# Fitting a Helical Minibinder to an Alanine-Lined, Basic Patch on a Glutathione S-Transferase

## The site and the starting interface

The site poses an awkward chemical problem. Its middle is a stretch of alanine and glycine, which gives a binder little to grip beyond a shallow, greasy surface and some exposed backbone. On either side of the alanines lie long, positively charged side chains, a lysine and an arginine, with a few larger hydrophobic residues further out. A binder has to fit closely against the small residues while answering the charge around them.

The target is a glutathione S-transferase from Rhodospirillales, and the sequence used may be only one domain of it. The binder is a 67-residue minibinder built from three helices.

Target sequence: MRRALIYHICRQDEWIKARAAGIYNGSSQDINDGFIHFSTAKLIIESAAKHRFGQDNLALIEVNSEDLGDKLKWEISRNNVEFPHLYDALKINLVIRDYNLKLGSDGTHVFPRHWNLG

Starting binder sequence: SYSSKGAIKDMEEAIKALKEAGEEDLAKELEEILEIAKKNPNATKFQIKGFYELAEKYKEIAKKKLQ

The predicted pose of the binder on its target:
Amino acid sequence: MRRALIYHICRQDEWIKARAAGIYNGSSQDINDGFIHFSTAKLIIESAAKHRFGQDNLALIEVNSEDLGDKLKWEISRNNVEFPHLYDALKINLVIRDYNLKLGSDGTHVFPRHWNLG
Amino acid sequence: SYSSKGAIKDMEEAIKALKEAGEEDLAKELEEILEIAKKNPNATKFQIKGFYELAEKYKEIAKKKLQ
Repeated sequence: MRRALIYHICRQDEWIKARAAGIYNGSSQDINDGFIHFSTAKLIIESAAKHRFGQDNLALIEVNSEDLGDKLKWEISRNNVEFPHLYDALKINLVIRDYNLKLGSDGTHVFPRHWNLG
Repeated sequence: SYSSKGAIKDMEEAIKALKEAGEEDLAKELEEILEIAKKNPNATKFQIKGFYELAEKYKEIAKKKLQ
């Protein structure tokens, strides 16, 4: 099954540096795990609530999974669901768009409605 | 409009401000990015915006340090 658009959340200060450098190597957790964690459009809001609860200064990153080649692996993770893992650095020129992911008053985040997430 | 030439100038100003503020490590970091900008005539508009945003962030760090 093809899932064209995939999503990543990282800290804004890390993202600003990566945009300038032209390459993103992943968060500290991604580096420790050996791959960059992405989610599908359906699951990114749930993933943020689980892994980023209460955190401000985040960026949401959109990539076409078809541009990442064979280093992108769909692997089973929580709830027996496949998640896209990138076993490579992310080249910034492959990023479709980014978004300043603001922290809501309830500790969850305010996602862009026109991106059709969730 | 963003341009590589403008981004290079903006980063040069930020490097100067960081050095004046005593932020030598950040200045060295931005000098590495400046070299990427100078050597990459094909930088995308997305990356060029990144040059500007990093430069402006570091100018603000320098400004706060001098308060």

Every structure and every binding effect described here was computed by a model, not measured, so whether any of these designs really binds is unknown.

In the starting design, helices 2 and 3 of the binder made the contacts. On helix 2, E29 formed a salt bridge with target K17, while I33 and I36 lay against target A20 and A21. On helix 3, F46 covered W15, R19, I92, V95 and D98 of the target, and its backbone hydrogen-bonded to R19. Binder Q47 used its side chain to hydrogen-bond to the backbone of A20. F51 also sat on A20, E53 paired with R19, and L54 reached I16, K17 and A20.

## Helix 3 over R19 and A20

Now, when it came to G50→Q, predicted binding to the target got far worse. In the starting design, binder G50 lay close to target I16, R19 and A20 but made only marginal contact. With glutamine there, the model could not settle on a reliable placement, so the new contacts are unknown. A likely reason is size: glycine has no side chain, and glutamine needs room that a close-fitting helix may not have. The starting design remained the current lead.

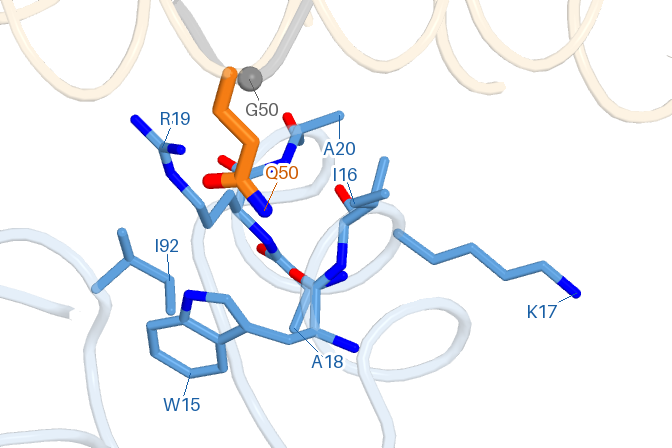
Close-up of G50→Q laid onto the earlier design's pose, with the old side chain in gray, the new one in orange, and target residues W15, I16, K17, A18, R19, A20 and I92 in blue. These views use one predicted model apiece and draw its polar contacts as dashes; some don't hold up in repeat predictions, and the text doesn't count them.

Basically, K5→E + L26→K + F46→L pushed predicted binding sharply upward. Binder positions 5 and 26, on helices 1 and 2, had no steady target contact before or after. At position 46 the change was visible: phenylalanine had touched W15, R19, I92, V95 and D98, whereas leucine kept only R19, I92 and V95, and the backbone hydrogen bond to R19 was lost. Leucine is smaller and still greasy, which may suit I92 and V95, but the contacts alone do not explain so large a gain. Since the three edits came together, none can be credited separately. This triple mutant became the current lead.

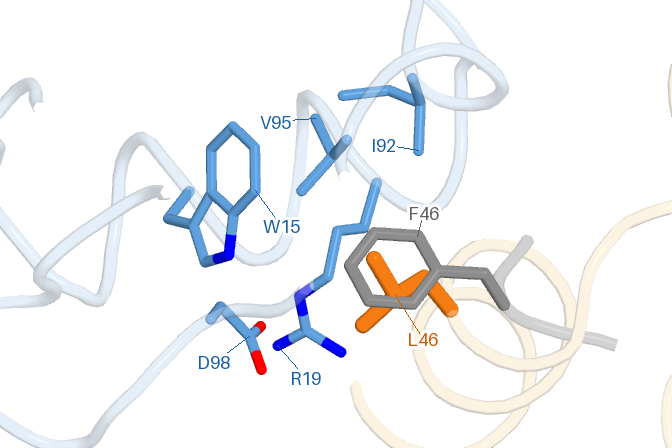
Close-up of F46→L with target residues W15, R19, I92, V95 and D98.

L46→D is worth a look, because it was predicted to impair binding to the target severely. In the current lead, binder L46 rested on R19, I92 and V95. The aspartate mutant gave no dependable pose, so any new pairing with R19 cannot be claimed. The probable problem is polarity: aspartate could in principle answer the arginine's charge, but it is a poor partner for the hydrophobic I92 and V95. The current lead kept L46.

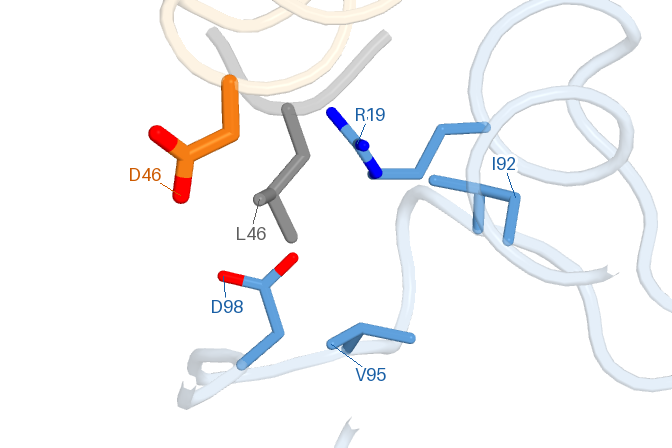
Close-up of L46→D laid onto the earlier design's pose, with target residues R19, I92, V95 and D98.

## The glutamine beside A20 and G22

Now, when it came to Q47→Y, predicted binding to the target got far worse. Binder Q47 had been hydrogen-bonding through its side chain to the backbone of target A20 while lying against A20 and G22. No trustworthy arrangement emerged for the tyrosine. Tyrosine is also polar at its tip, so its much larger aromatic ring is the likelier source of trouble beside such small residues. Q47 stayed in the current lead.

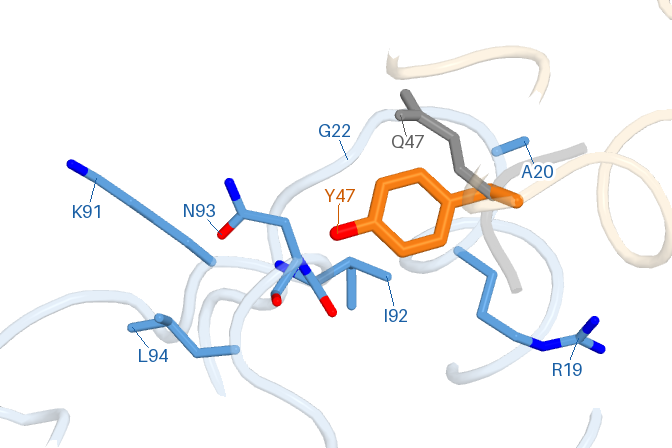
Close-up of Q47→Y laid onto the earlier design's pose, with target residues R19, A20, G22, K91, I92, N93 and L94.

Basically, D10→N + I36→L + Q47→E pushed predicted binding sharply downward. Binder D10, on helix 1, had no steady contact with the target. I36, on helix 2, sat against A21, and Q47 made the A20 and G22 contacts just described. The model gave no firm pose for the combination, so the fate of each contact is unknown. The glutamate is one suspect, since it replaces a neutral side chain with a charged one, but this mutant cannot separate its effect from the other two edits. None of the three was carried forward.

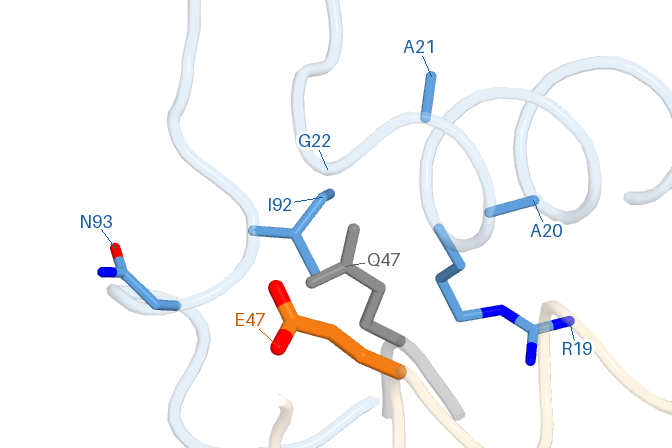
Close-up of Q47→E laid onto the earlier design's pose, with target residues R19, A20, A21, G22, I92 and N93.

## Glycine 50 and the acid facing R19

G50→Y is worth a look, because it was predicted to impair binding to the target severely. This time there was a pose to inspect. Y50 lay on target R19 and A20, where glycine had made only slight contact, but the whole binder shifted. The salt bridge from E29 to K17 was replaced by one from E32, I33 exchanged A21 for I16 and K17, and L46 lost R19. The bulky ring probably forced the helix to move, at the expense of the earlier fit. The current lead kept its glycine.

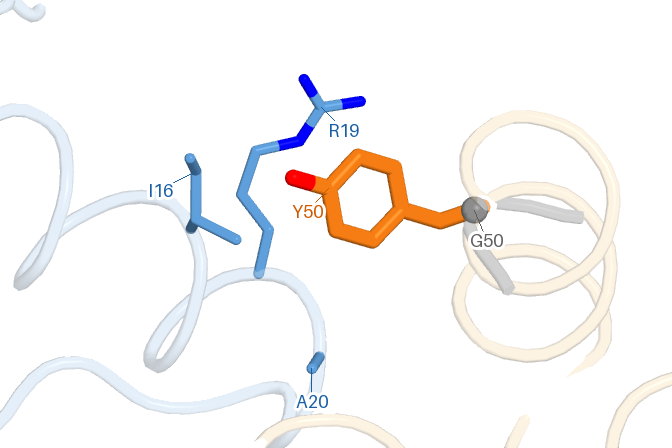
Close-up of G50→Y, with the old binder laid onto the new pose, and target residues I16, R19 and A20.

Now, when it came to E53→D, predicted binding to the target got better. Glutamate and aspartate carry the same charge, and both formed a salt bridge with target R19. The difference is one of length, so the shorter acid may simply fit better between helix 3 and the arginine, though the contacts themselves show no gain. The mutant became the current lead, with D53 in place.

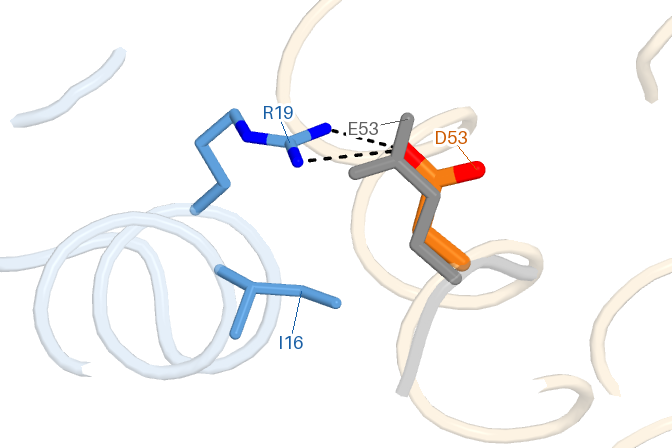
Close-up of E53→D with target residues I16 and R19.

Basically, G50→Q, now tried alongside D53, pushed predicted binding sharply downward. The glycine's neighbors were still target I16, R19 and A20, and once more the glutamine version yielded no pose that could be trusted. Shortening the acid at position 53 had evidently not made position 50 any more tolerant. As before, added bulk is the simplest explanation, and it fits the tyrosine result too. G50 stayed.

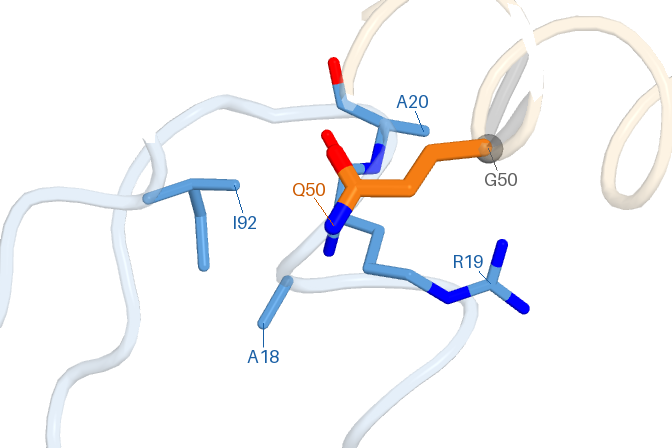
Close-up of G50→Q laid onto the earlier design's pose, with target residues A18, R19, A20 and I92.

## Along helix 3, from Q47 to A20 and beyond

Q47→E is worth a look, because on its own it was predicted to impair binding to the target severely. Binder Q47 still held the backbone of A20 through its side chain and lay against A20 and G22; the glutamate mutant had no well-defined pose. The two side chains are nearly the same size, so charge is the natural suspect: a neutral amide seems to suit this spot better than an acid, even with R19 nearby. The current lead was unchanged.

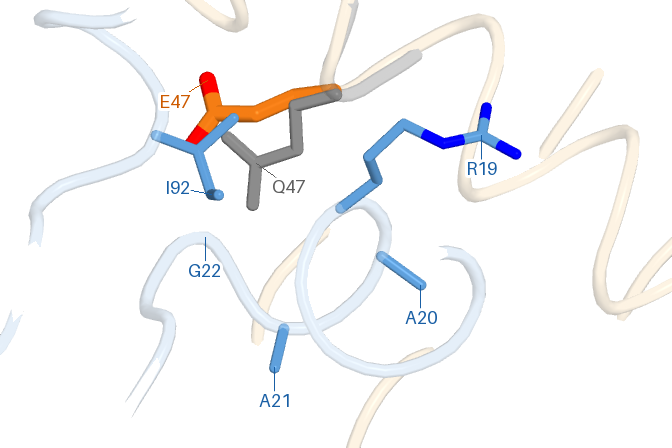
Close-up of Q47→E laid onto the earlier design's pose, with target residues R19, A20, A21, G22 and I92.

Now, when it came to D10→R + F51→W + D53→E, predicted binding to the target stayed about where it was. R10 made no steady contact, just like D10. W51 kept the packing on target A20 and added a side-chain hydrogen bond to its backbone. E53 held the salt bridge with R19 and also touched I16, while binder K49 no longer sat close to the like-charged R19. These look like gains, yet the prediction did not improve, and the contacts do not say why. Opposing effects may have canceled. The current lead kept D10, F51 and D53.

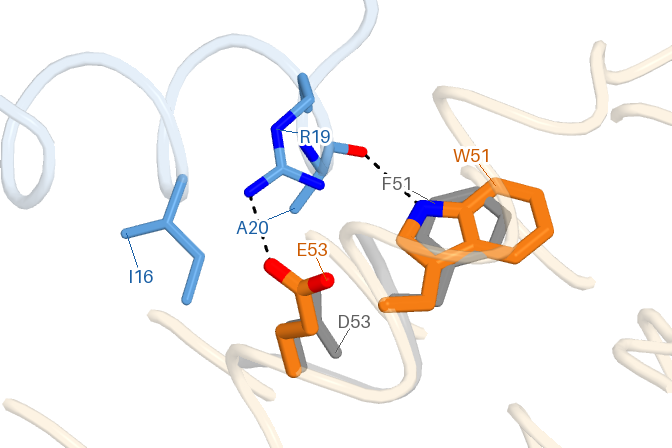
Close-up of D53→E and F51→W with target residues I16, R19 and A20.

Basically, K45→E pushed predicted binding upward. Binder position 45, at the start of helix 3, had no steady target contact with either residue. The only recorded change was elsewhere, where K57 came to rest on target I16. Replacing a positive charge with a negative one may help at a distance, given K17 and R19 on the target, but no direct contact confirms this. E45 joined the current lead.

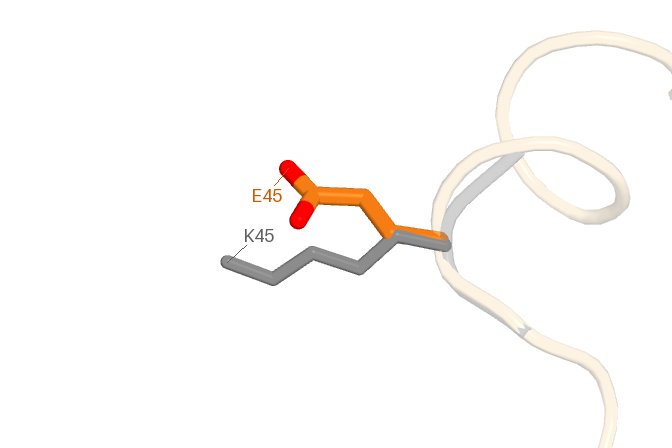
Close-up of K45→E, with no target residue close enough to be drawn.

Q47→E is worth a look again, now alongside E45, because it was predicted to impair binding to the target severely. The starting contacts were the same, a side-chain hydrogen bond to the A20 backbone and packing on A20 and G22, and the model again failed to place the mutant with confidence. The new charge at position 45 had not made an acid acceptable at 47. The current lead retained Q47.

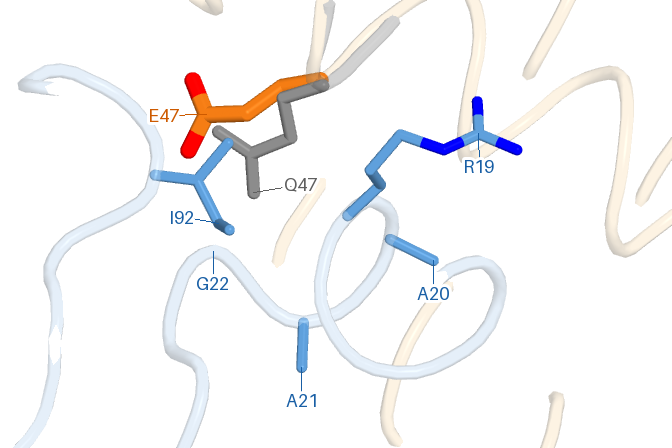
Close-up of Q47→E laid onto the earlier design's pose, with target residues R19, A20, A21, G22 and I92.

Now, when it came to F51→A, predicted binding to the target got better. The small alanine still touched target A20, as the phenylalanine had. Around it, I33 gained contact with K17, A37 with A21, and the backbone of L46 hydrogen-bonded to R19. In exchange, Q47 lost its hydrogen bond to A20, and K57 lost I16. Removing the ring may have let the helices settle more closely on the alanine surface. The current lead now carried A51.

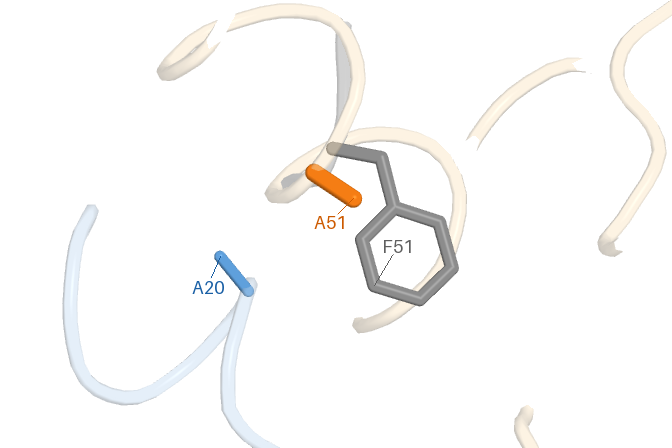
Close-up of F51→A with target residue A20.

## Helix 2 against K17, A20 and A21

Basically, I33→L pushed predicted binding sharply downward. Binder I33 had been packing on target K17, A20 and A21; L33 kept the two alanines but lost K17. The disturbance spread, as I36 and A37 both lost A21, the L46 backbone lost its hydrogen bond to R19, and K49 came close to that like-charged arginine. Isoleucine and leucine are equally greasy and differ mainly in shape, so shape probably matters here. I33 stayed in the current lead.

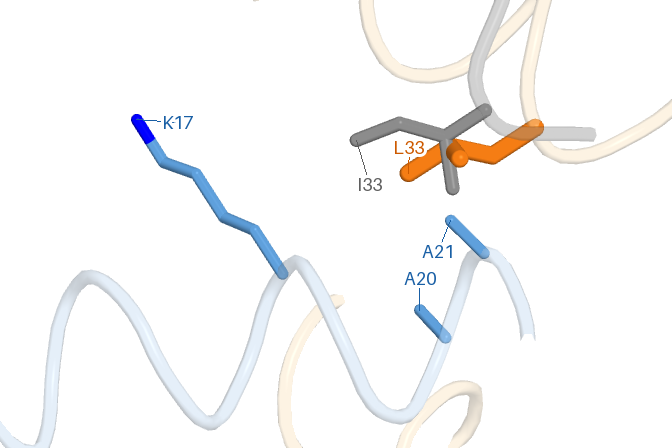
Close-up of I33→L with target residues K17, A20 and A21.

## Back to the R19 edge of helix 3

Q47→Y is worth a look in this new setting, because it was predicted to impair binding to the target severely. With A51 in place, binder Q47 no longer hydrogen-bonded to A20 and instead lay against target R19 and G22. The tyrosine still gave no settled pose. The extra space at position 51 evidently did not make room for a large ring at 47, which again points to size. The current lead did not change.

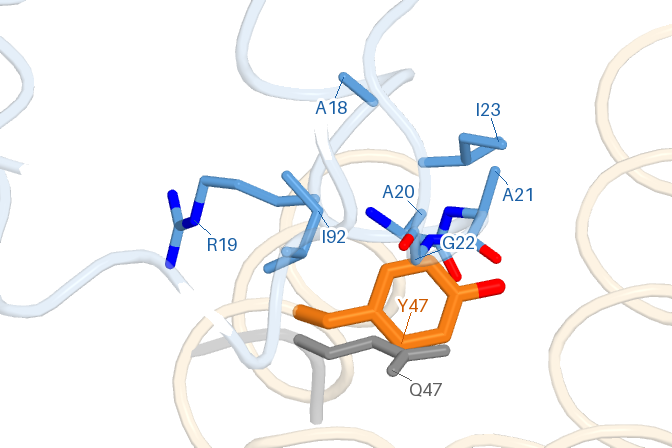
Close-up of Q47→Y laid onto the earlier design's pose, with target residues A18, R19, A20, A21, G22, I23 and I92.

Now, when it came to L46→W, predicted binding to the target got far worse. On paper the interface grew: W46 kept R19, I92 and V95, added W15 and D98, and preserved the backbone hydrogen bond to R19. Q47 regained its side-chain hydrogen bond to the A20 backbone but lost its packing on R19. More contact clearly did not mean a better prediction. The bulky tryptophan may fit only at some cost that the contacts do not show. L46 remained.

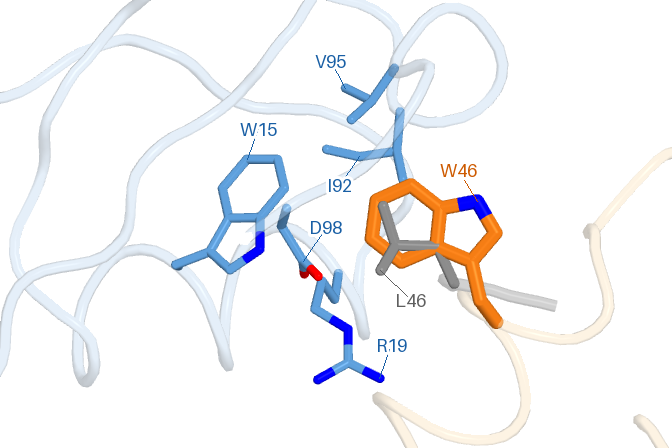
Close-up of L46→W with target residues W15, R19, I92, V95 and D98.

## The loop near G22

Basically, N40→H pushed predicted binding almost nowhere. Binder N40, in the loop between helices 2 and 3, had only grazed target G22. H40 grazed A21, G22 and I23, a slightly wider but equally faint touch. Such marginal contact probably leaves the side chain little influence. The current lead kept N40.

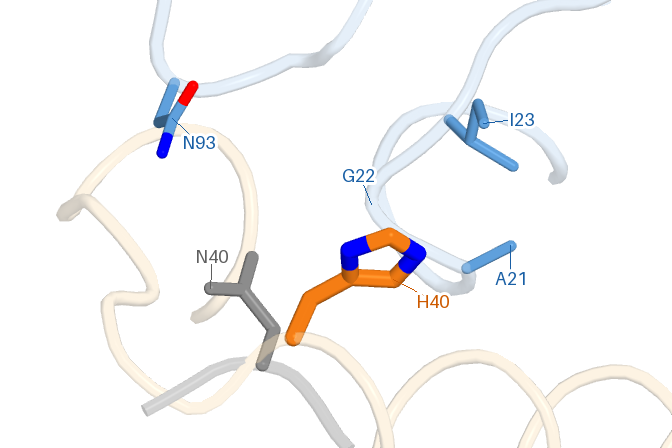
Close-up of N40→H with target residues A21, G22, I23 and N93.

## The final complex

The best design overall was therefore the mutant that gained F51→A, which also carried K5→E, L26→K, F46→L, E53→D and K45→E. Its predicted binding was far better than that of the starting design, and the model placed its interface with confidence.

Final binder sequence: SYSSEGAIKDMEEAIKALKEAGEEDKAKELEEILEIAKKNPNATELQIKGAYDLAEKYKEIAKKKLQ

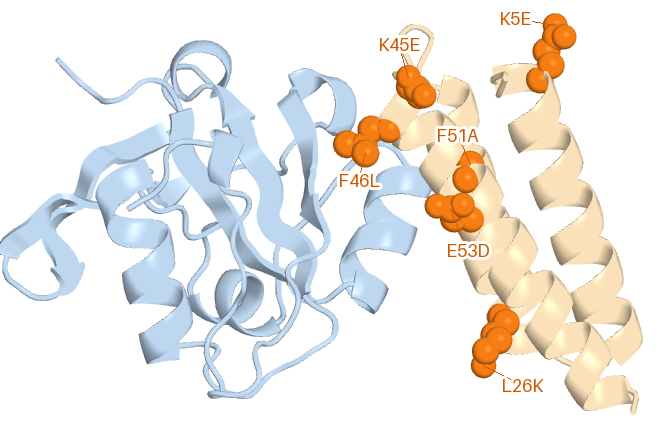
The whole final complex, with the target in pale blue, the binder in pale orange, and the side chains that differ from the start as orange spheres.

## What this target wants from a binder

The predictions favor a compact, closely fitted binder over one that simply touches more of the target. On helix 2, I33 covers K17, A20 and A21, and even leucine was a poor substitute. I36 and A37 add contact with A21, and E29 answers the charge of K17, though none of these three was tested alone.

On helix 3, position 46 favors a mid-sized hydrophobic residue over R19, I92 and V95. Aspartate and tryptophan both did badly there, while the benefit of leucine over phenylalanine remains uncertain because that edit arrived with two others. Position 47 favors neutral, modestly sized glutamine; glutamate and tyrosine failed in every setting tried. Position 50 should stay glycine, since both larger residues tested were strongly unfavorable.

Position 51 favors a small side chain against A20. Position 53 needs an acid for R19, with aspartate preferred to glutamate in the one direct comparison. L54 spans I16, K17 and A20 and was never varied. Away from direct contact, a negative charge at position 45 was favored, whereas the separate effects of positions 5, 10 and 26 are unresolved. The main things to avoid are bulk at 47 and 50, charge at 46 and 47, and the assumption that a larger contact surface means stronger predicted binding.